Nanobody edits against a Brevibacillus LuxR family transcriptional regulator

Target sequence: MTENQLLDKLMNGVSEKYGLTPQESKVLAMLLQGYSIPQVAVHLEVSPYTAEKHSQTVLRKLNIMYKRELPFWLLKEMETVKGMVKL

Starting nanobody (VHH): EVQLVESGGGLVQPGGSLRLSCAASGFTFRLFAMSWVRQAPGKGLEWIGRINILGLTAYNPSLKSLVTISRDNSKNTLYLQMNSLRAEDTATYYCAKNAGALGELPGSDGLEYWGQGTTVTVSS

The predicted pose of the binder on its target:
Amino acid sequence: MTENQLLDKLMNGVSEKYGLTPQESKVLAMLLQGYSIPQVAVHLEVSPYTAEKHSQTVLRKLNIMYKRELPFWLLKEMETVKGMVKL
Amino acid sequence: EVQLVESGGGLVQPGGSLRLSCAASGFTFRLFAMSWVRQAPGKGLEWIGRINILGLTAYNPSLKSLVTISRDNSKNTLYLQMNSLRAEDTATYYCAKNAGALGELPGSDGLEYWGQGTTVTVSS
């Protein structure tokens, strides 16, 4: 399985599991890549306020409080995805 | 304070192999993607590749057959294995910390902290 295929599978599963909108899924992916809120705003062509609101909504839907928790959250989600792939 | 210290550079003959190390401190190593970049004498920076927190690698297509990036989170160490070295691989090799977990920001914007580099010379 290529990296792109694994990440796509992860992101699709996360979007369904946590009820993320397509925009929120894009925001999550960008935060995981290391984008700052201003960079998210530029890439999505929205205000920094709107980008911040999307970010906070994503964190709330993932049941975490802070962006710095995202790497820990990702590692836990990947363990779940690996468990769903038959050995 | 974030510190990245590269080592393992030196003189190697064409066709030889070399493994570079990067010792990381001052941050939680396993939570960030890590990258290798090089700069040949008189040239600009050339991205080599990165490894993310899931252990997944991406490489510069022109270098993919020559390099392998790995990490050891228990030792806070990033590695670059280089094989079949050529004179054109003579460069200073830098370890860099990515801003995010996956480390695929365009350009160099996602590379927050850099080491001082280790020099590899490929010559007869």

The site lay mostly on the target's helices, with a loop at Gly34 and Tyr35. Binder Leu31 in CDR1 and Ile53 and Leu54 in CDR2 covered a hydrophobic target patch made of Pro71, Phe72, Leu74, Leu75 and Met78. In CDR3, Ala101 and Leu102 made backbone hydrogen bonds with target Leu32, while CDR2 residues Arg50, Asn52 and Leu56 met target Glu3.

Numbering is sequential along each chain and follows no antibody scheme. All structures and outcomes here were predicted by a model, and none was tested experimentally. Each step began from the best design so far, called the parent.

The first step was I53L, at a CDR2 isoleucine that rested on target Pro71, Leu74 and Leu75. With this edit, the binder was predicted to bind less tightly. Leu53 kept only Leu74, and binder Leu54 lost its contact with that residue, although CDR1 gained some packing. The two side chains are isomers, so the position of the branch probably mattered.

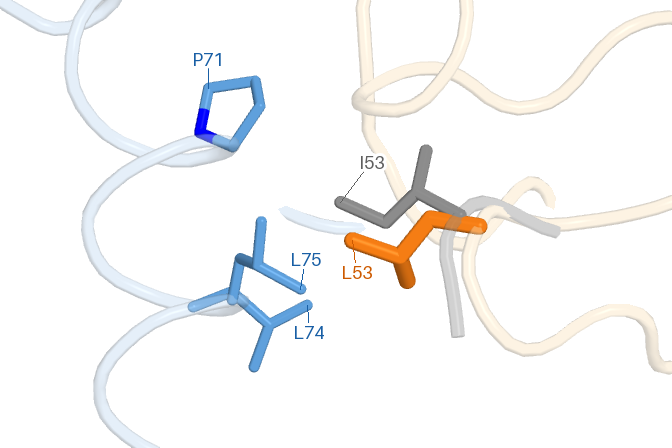
I53L is shown with the old side chain in gray, the new in orange, and target Pro71, Leu74 and Leu75 in blue. The close-ups each come from a single predicted structure, whose polar contacts are dashed; some don't hold up in repeat predictions, and the text doesn't count them.

G100T gave a side chain to a CDR3 glycine that grazed target Leu32, Gln33 and Gly34. For this variant, predicted binding deteriorated sharply, and no reliable pose emerged. Threonine may have lacked room so close to the target, or the loop may have needed backbone angles that glycine adopts most easily.

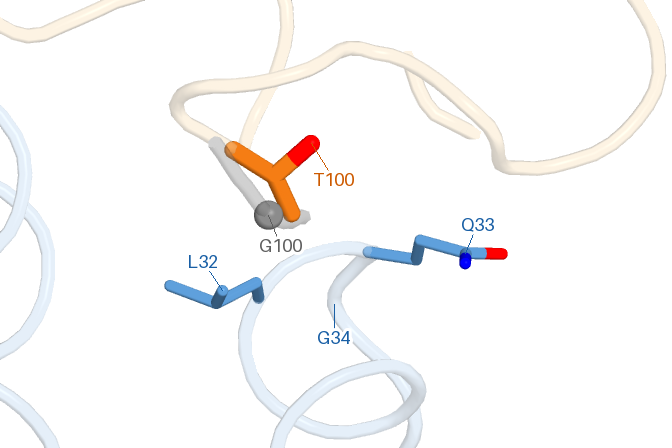
G100T is shown beside target Leu32, Gln33 and Gly34.

A99H/E104L changed two CDR3 residues, Ala99 lightly touching target Gly34 and Glu104 lightly touching target Gln33. The variant was modelled as a much weaker binder than its parent. It could not be placed with confidence, so the contacts did not show whether the added bulk, the lost charge or something else was responsible.

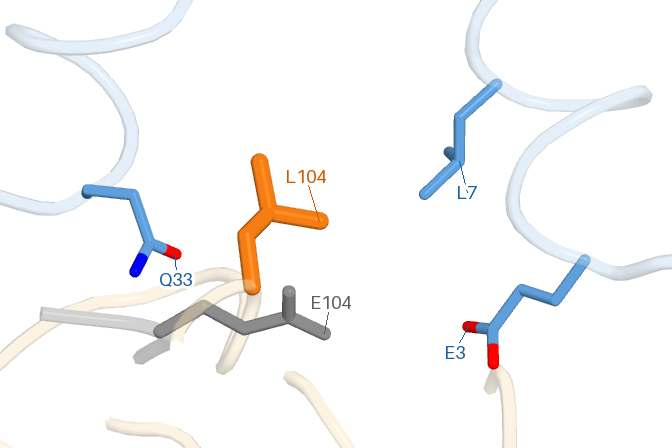
E104L is shown with target Glu3, Leu7 and Gln33.

R50Y/L102I replaced the CDR2 arginine that formed a salt bridge with target Glu3, and the CDR3 leucine that lay against target Leu32, Gln33 and Leu74. The predicted consequence was strengthened binding, and the variant became the parent. Tyr50 only brushed target Asn4. Ile102 kept the backbone bond to Leu32 and traded Leu74 for target Leu7, while binder Leu105 gained contact with Gln33. The salt bridge was apparently dispensable, and isoleucine may have seated CDR3 better, but this step did not separate the edits.

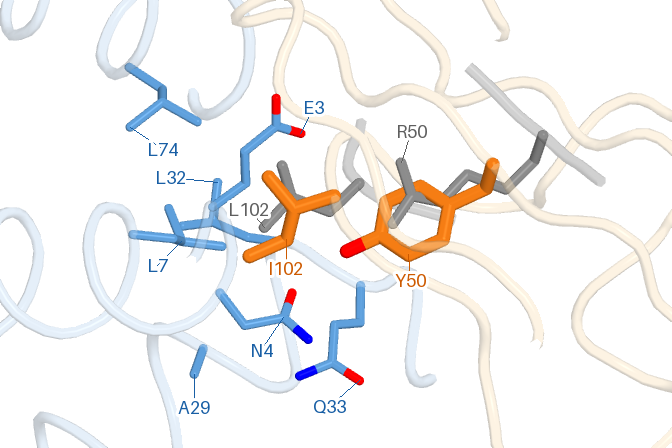
R50Y/L102I is shown with target residues including Glu3, Asn4, Leu7, Leu32 and Leu74.

I53M/D109N altered the CDR2 isoleucine on target Pro71, Leu74 and Leu75, along with a CDR3 aspartate that just reached target Gln39. Relative to the parent, it was predicted to bind far worse, and its pose was uncertain. Flexible methionine may have fitted the patch less well than β-branched isoleucine, though D109N could also have contributed.

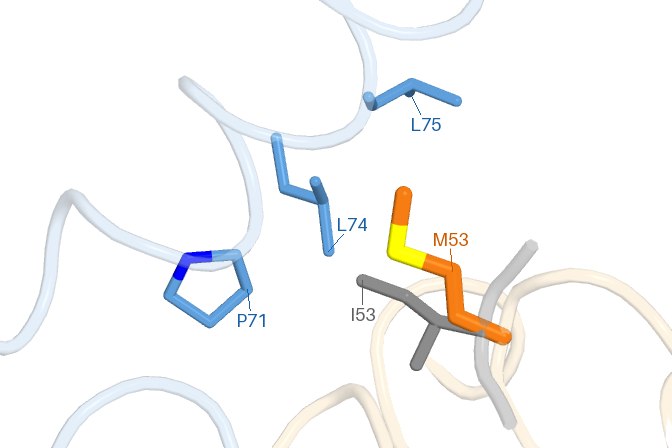
I53M is shown against target Pro71, Leu74 and Leu75.

L31D/G100I changed the CDR1 leucine that covered target Pro71 and Phe72, and the CDR3 glycine beside target Leu32, Gln33 and Gly34. The computed interface was far worse than the parent's, with no dependable pose. A carboxylate is costly to bury against nonpolar rings, and G100T had already suggested a need for glycine, so either edit might have sufficed.

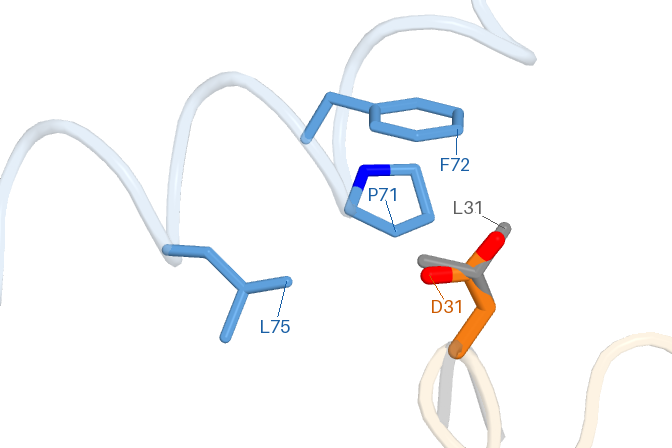
L31D is laid onto the parent's pose near target Pro71, Phe72 and Leu75.

L56R/T57R edited neighbours in CDR2. In the parent, Leu56 leaned on target Glu3 and Leu6, and Thr57 hydrogen-bonded to Glu3 through both backbone and side chain. With the two arginines, the binder was expected to bind much less tightly. Arg56 scarcely reached Glu3, and Arg57 made no lasting contact. Positive charge near the glutamate apparently could not replace close packing and well-aligned hydrogen bonds.

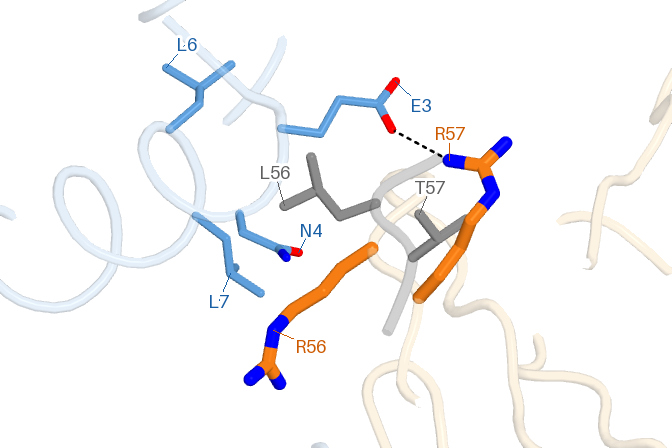
L56R/T57R is shown with target Glu3, Asn4, Leu6 and Leu7.

L56K/I102Q replaced the same CDR2 leucine on target Glu3 and Leu6, plus the CDR3 isoleucine among target Leu7, Leu32 and Gln33. For this variant, modelled binding deteriorated greatly, and no convincing arrangement was found. Both edits put polar groups where aliphatic side chains had met target leucines, which probably cost hydrophobic packing.

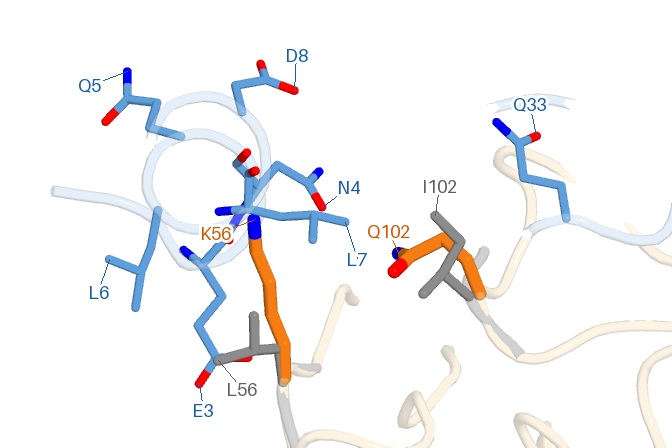
L56K/I102Q is laid onto the parent's pose near target residues including Glu3, Leu6, Leu7 and Gln33.

A101W/P106Y introduced two aromatics into CDR3. Ala101 had bonded to the backbone of target Leu32 and touched target Pro71, and Pro106 had rested on target Tyr35. The variant was predicted to be by far the weaker binder, and its placement was unresolved. Tryptophan may have crowded the backbone pairing, and losing proline may have loosened the loop.

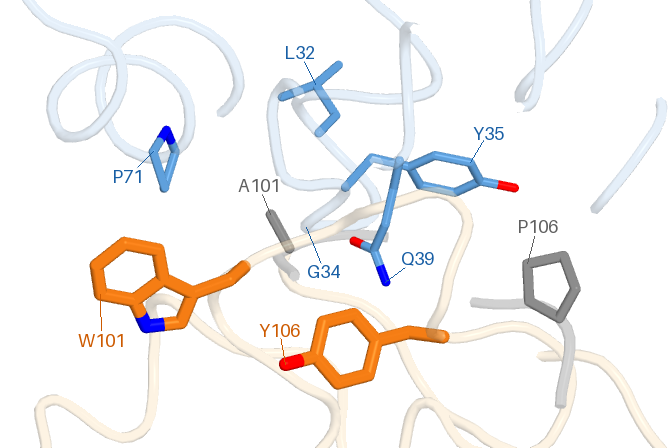
A101W/P106Y is laid onto the parent's pose near target Leu32, Gly34, Tyr35, Gln39 and Pro71.

L56V/A99V shortened the CDR2 leucine on target Glu3 and Leu6, and enlarged the CDR3 alanine that skimmed target Gln33 and Gly34. The computed consequence was weakened binding. Val56 kept Glu3 but no longer reached Leu6. Val99 pressed on Gly34, while binder Pro106 came away from target Tyr35. Shorter reach in CDR2, a shift in CDR3 or both could have explained the result.

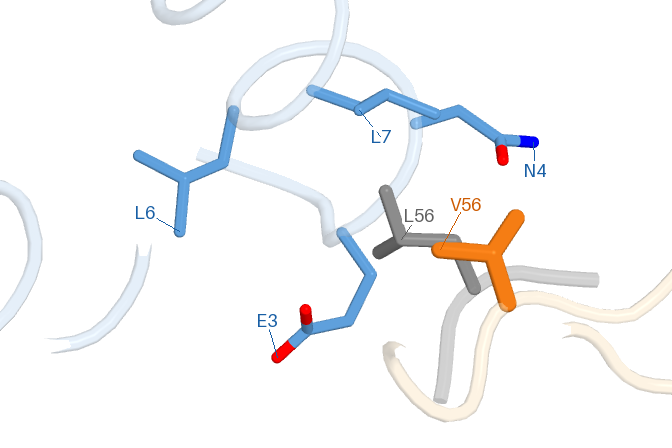
L56V is shown with target Glu3, Asn4, Leu6 and Leu7.

L31E/T57N changed the CDR1 leucine on target Pro71 and Phe72, and the CDR2 threonine bonded to target Glu3. Relative to the parent, it was expected to bind far worse, and it gave no trustworthy pose. As with L31D, an acid on the hydrophobic patch was a plausible cause, but neither acid was tried alone.

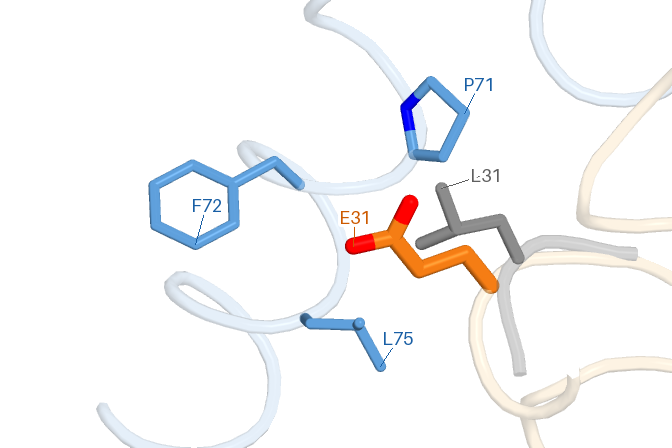
L31E is shown beside target Pro71, Phe72 and Leu75.

L105M/G110K edited CDR3, where Leu105 lay across target Gln33, Gly34 and Tyr35, and Gly110 had no persistent contact. The predicted interface was better than the parent's, and both edits were carried forward. Lys110 settled against Tyr35, while Met105 held no stable contact. Binder Pro106 also lost Tyr35, and Ile102 lost target Leu7. Lysine's long chain and positive charge suit an aromatic ring and may have outweighed those losses, although neither edit was isolated.

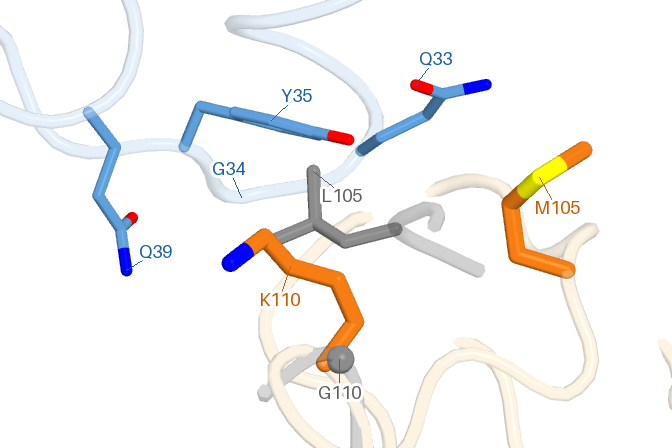
L105M/G110K is shown near target Gln33, Gly34, Tyr35 and Gln39, with the old binder laid onto the new pose.

I102L/E104I restored leucine in CDR3 where Ile102 met target Leu32 and Gln33, and replaced the glutamate that grazed Gln33. With these edits, the binder was modelled as binding less tightly. Leu102 kept those contacts and regained target Leu74, and Ile104 lay against target Gln33 and Tyr35. The added contacts did not explain the decline, though it was consistent with a preference for Ile102, for Glu104 or for both.

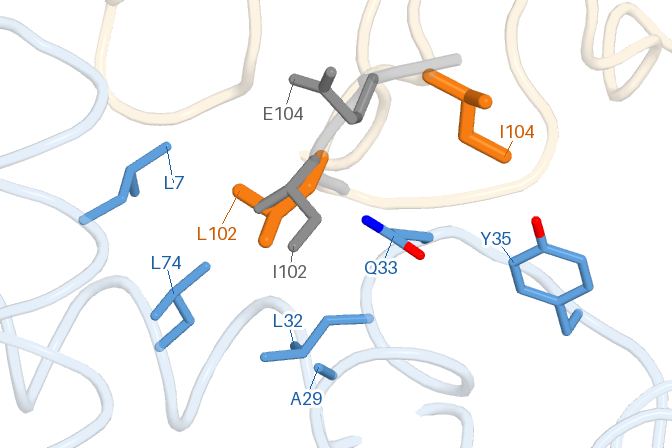
I102L/E104I is shown with target residues including Leu32, Gln33, Tyr35 and Leu74.

Y50H changed a CDR2 tyrosine that by then had no regular contact with the target. For this variant, predicted binding improved, and it became the parent. His50 made no regular contact either, so any explanation was indirect. The smaller ring may have let the neighbouring binder loops sit more favorably.

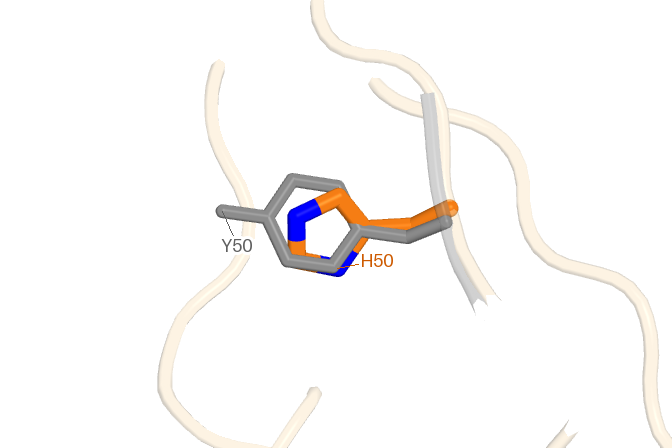
Y50H is shown with no target residue close enough to be drawn.

A99R put a long, charged side chain in place of the CDR3 alanine that brushed target Gln33 and Gly34. Built from the new parent, it was computed to be the weaker binder. Arg99 pressed on Gly34, as Val99 had. Every variant with a larger residue here fared worse, which suggested that a small one let CDR3 approach the target loop more comfortably.

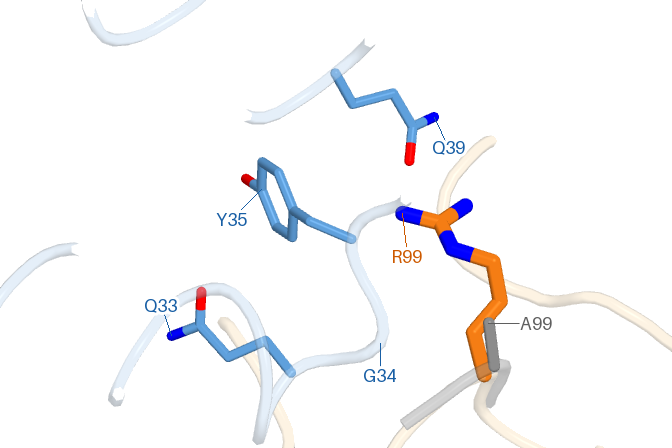
A99R is shown with target Gln33, Gly34, Tyr35 and Gln39.

I53L/E104I replaced the CDR2 isoleucine on target Pro71, Leu74 and Leu75, and the CDR3 glutamate, which in this parent lay against target Gln33 and Tyr35 and hydrogen-bonded to the tyrosine. The predicted consequence was weakened binding. Ile104 kept the packing but lacked the hydrogen bond. Leu53 lost Leu74, and binder Leu54 lost Leu74 and Leu75. Binder Thr57 gave up its backbone bond to target Glu3, although binder Gly103 gained one. As in the first step, leucine probably unsettled CDR2, and the missing bond to Tyr35 may have added to the cost.

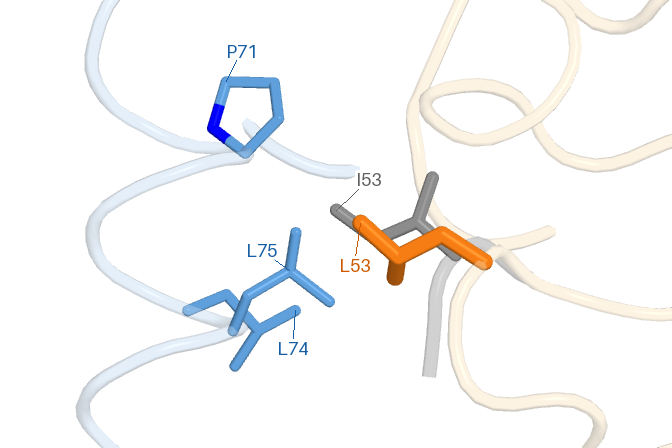
I53L is shown against target Pro71, Leu74 and Leu75.

The best design overall was the Y50H variant, which differed from the start by R50H/L102I/L105M/G110K. It was predicted to bind far better than the starting nanobody, and its interface was modelled with confidence.

Final sequence: EVQLVESGGGLVQPGGSLRLSCAASGFTFRLFAMSWVRQAPGKGLEWIGHINILGLTAYNPSLKSLVTISRDNSKNTLYLQMNSLRAEDTATYYCAKNAGAIGEMPGSDKLEYWGQGTTVTVSS

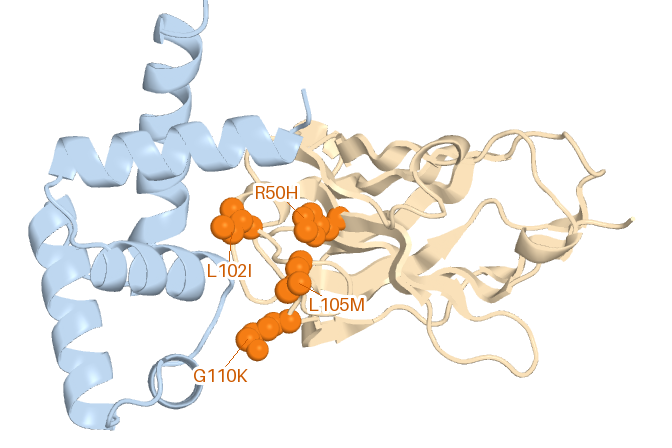
The final complex is shown with the target in pale blue, the binder in pale orange and the side chains that differ from the start as orange spheres.

The predictions favored aliphatic side chains over the target patch from Pro71 to Met78, supplied by binder Leu31, Ile53 and Leu54, with isoleucine preferred even to leucine at 53. Near the target's N-terminus, they favored binder Leu56 reaching target Leu6 and Leu7, and binder Thr57 hydrogen-bonding to target Glu3. Histidine did best at binder position 50, with no salt bridge needed.

In CDR3, they favored small residues at Ala99, Gly100 and Ala101, followed by Ile102, with the backbones of the latter two bonded to target Leu32. Binder Glu104 and Lys110, both long and polar-tipped, engaged target Tyr35. The changes to avoid were charge at binder positions 31, 56 and 57, bulk at 99 to 101, a polar residue at 102 and a purely hydrophobic one at 104. Single edits supported the preferences at 50, 53, 99 and 100, while the others rested on paired edits or modelled contacts and were less certain.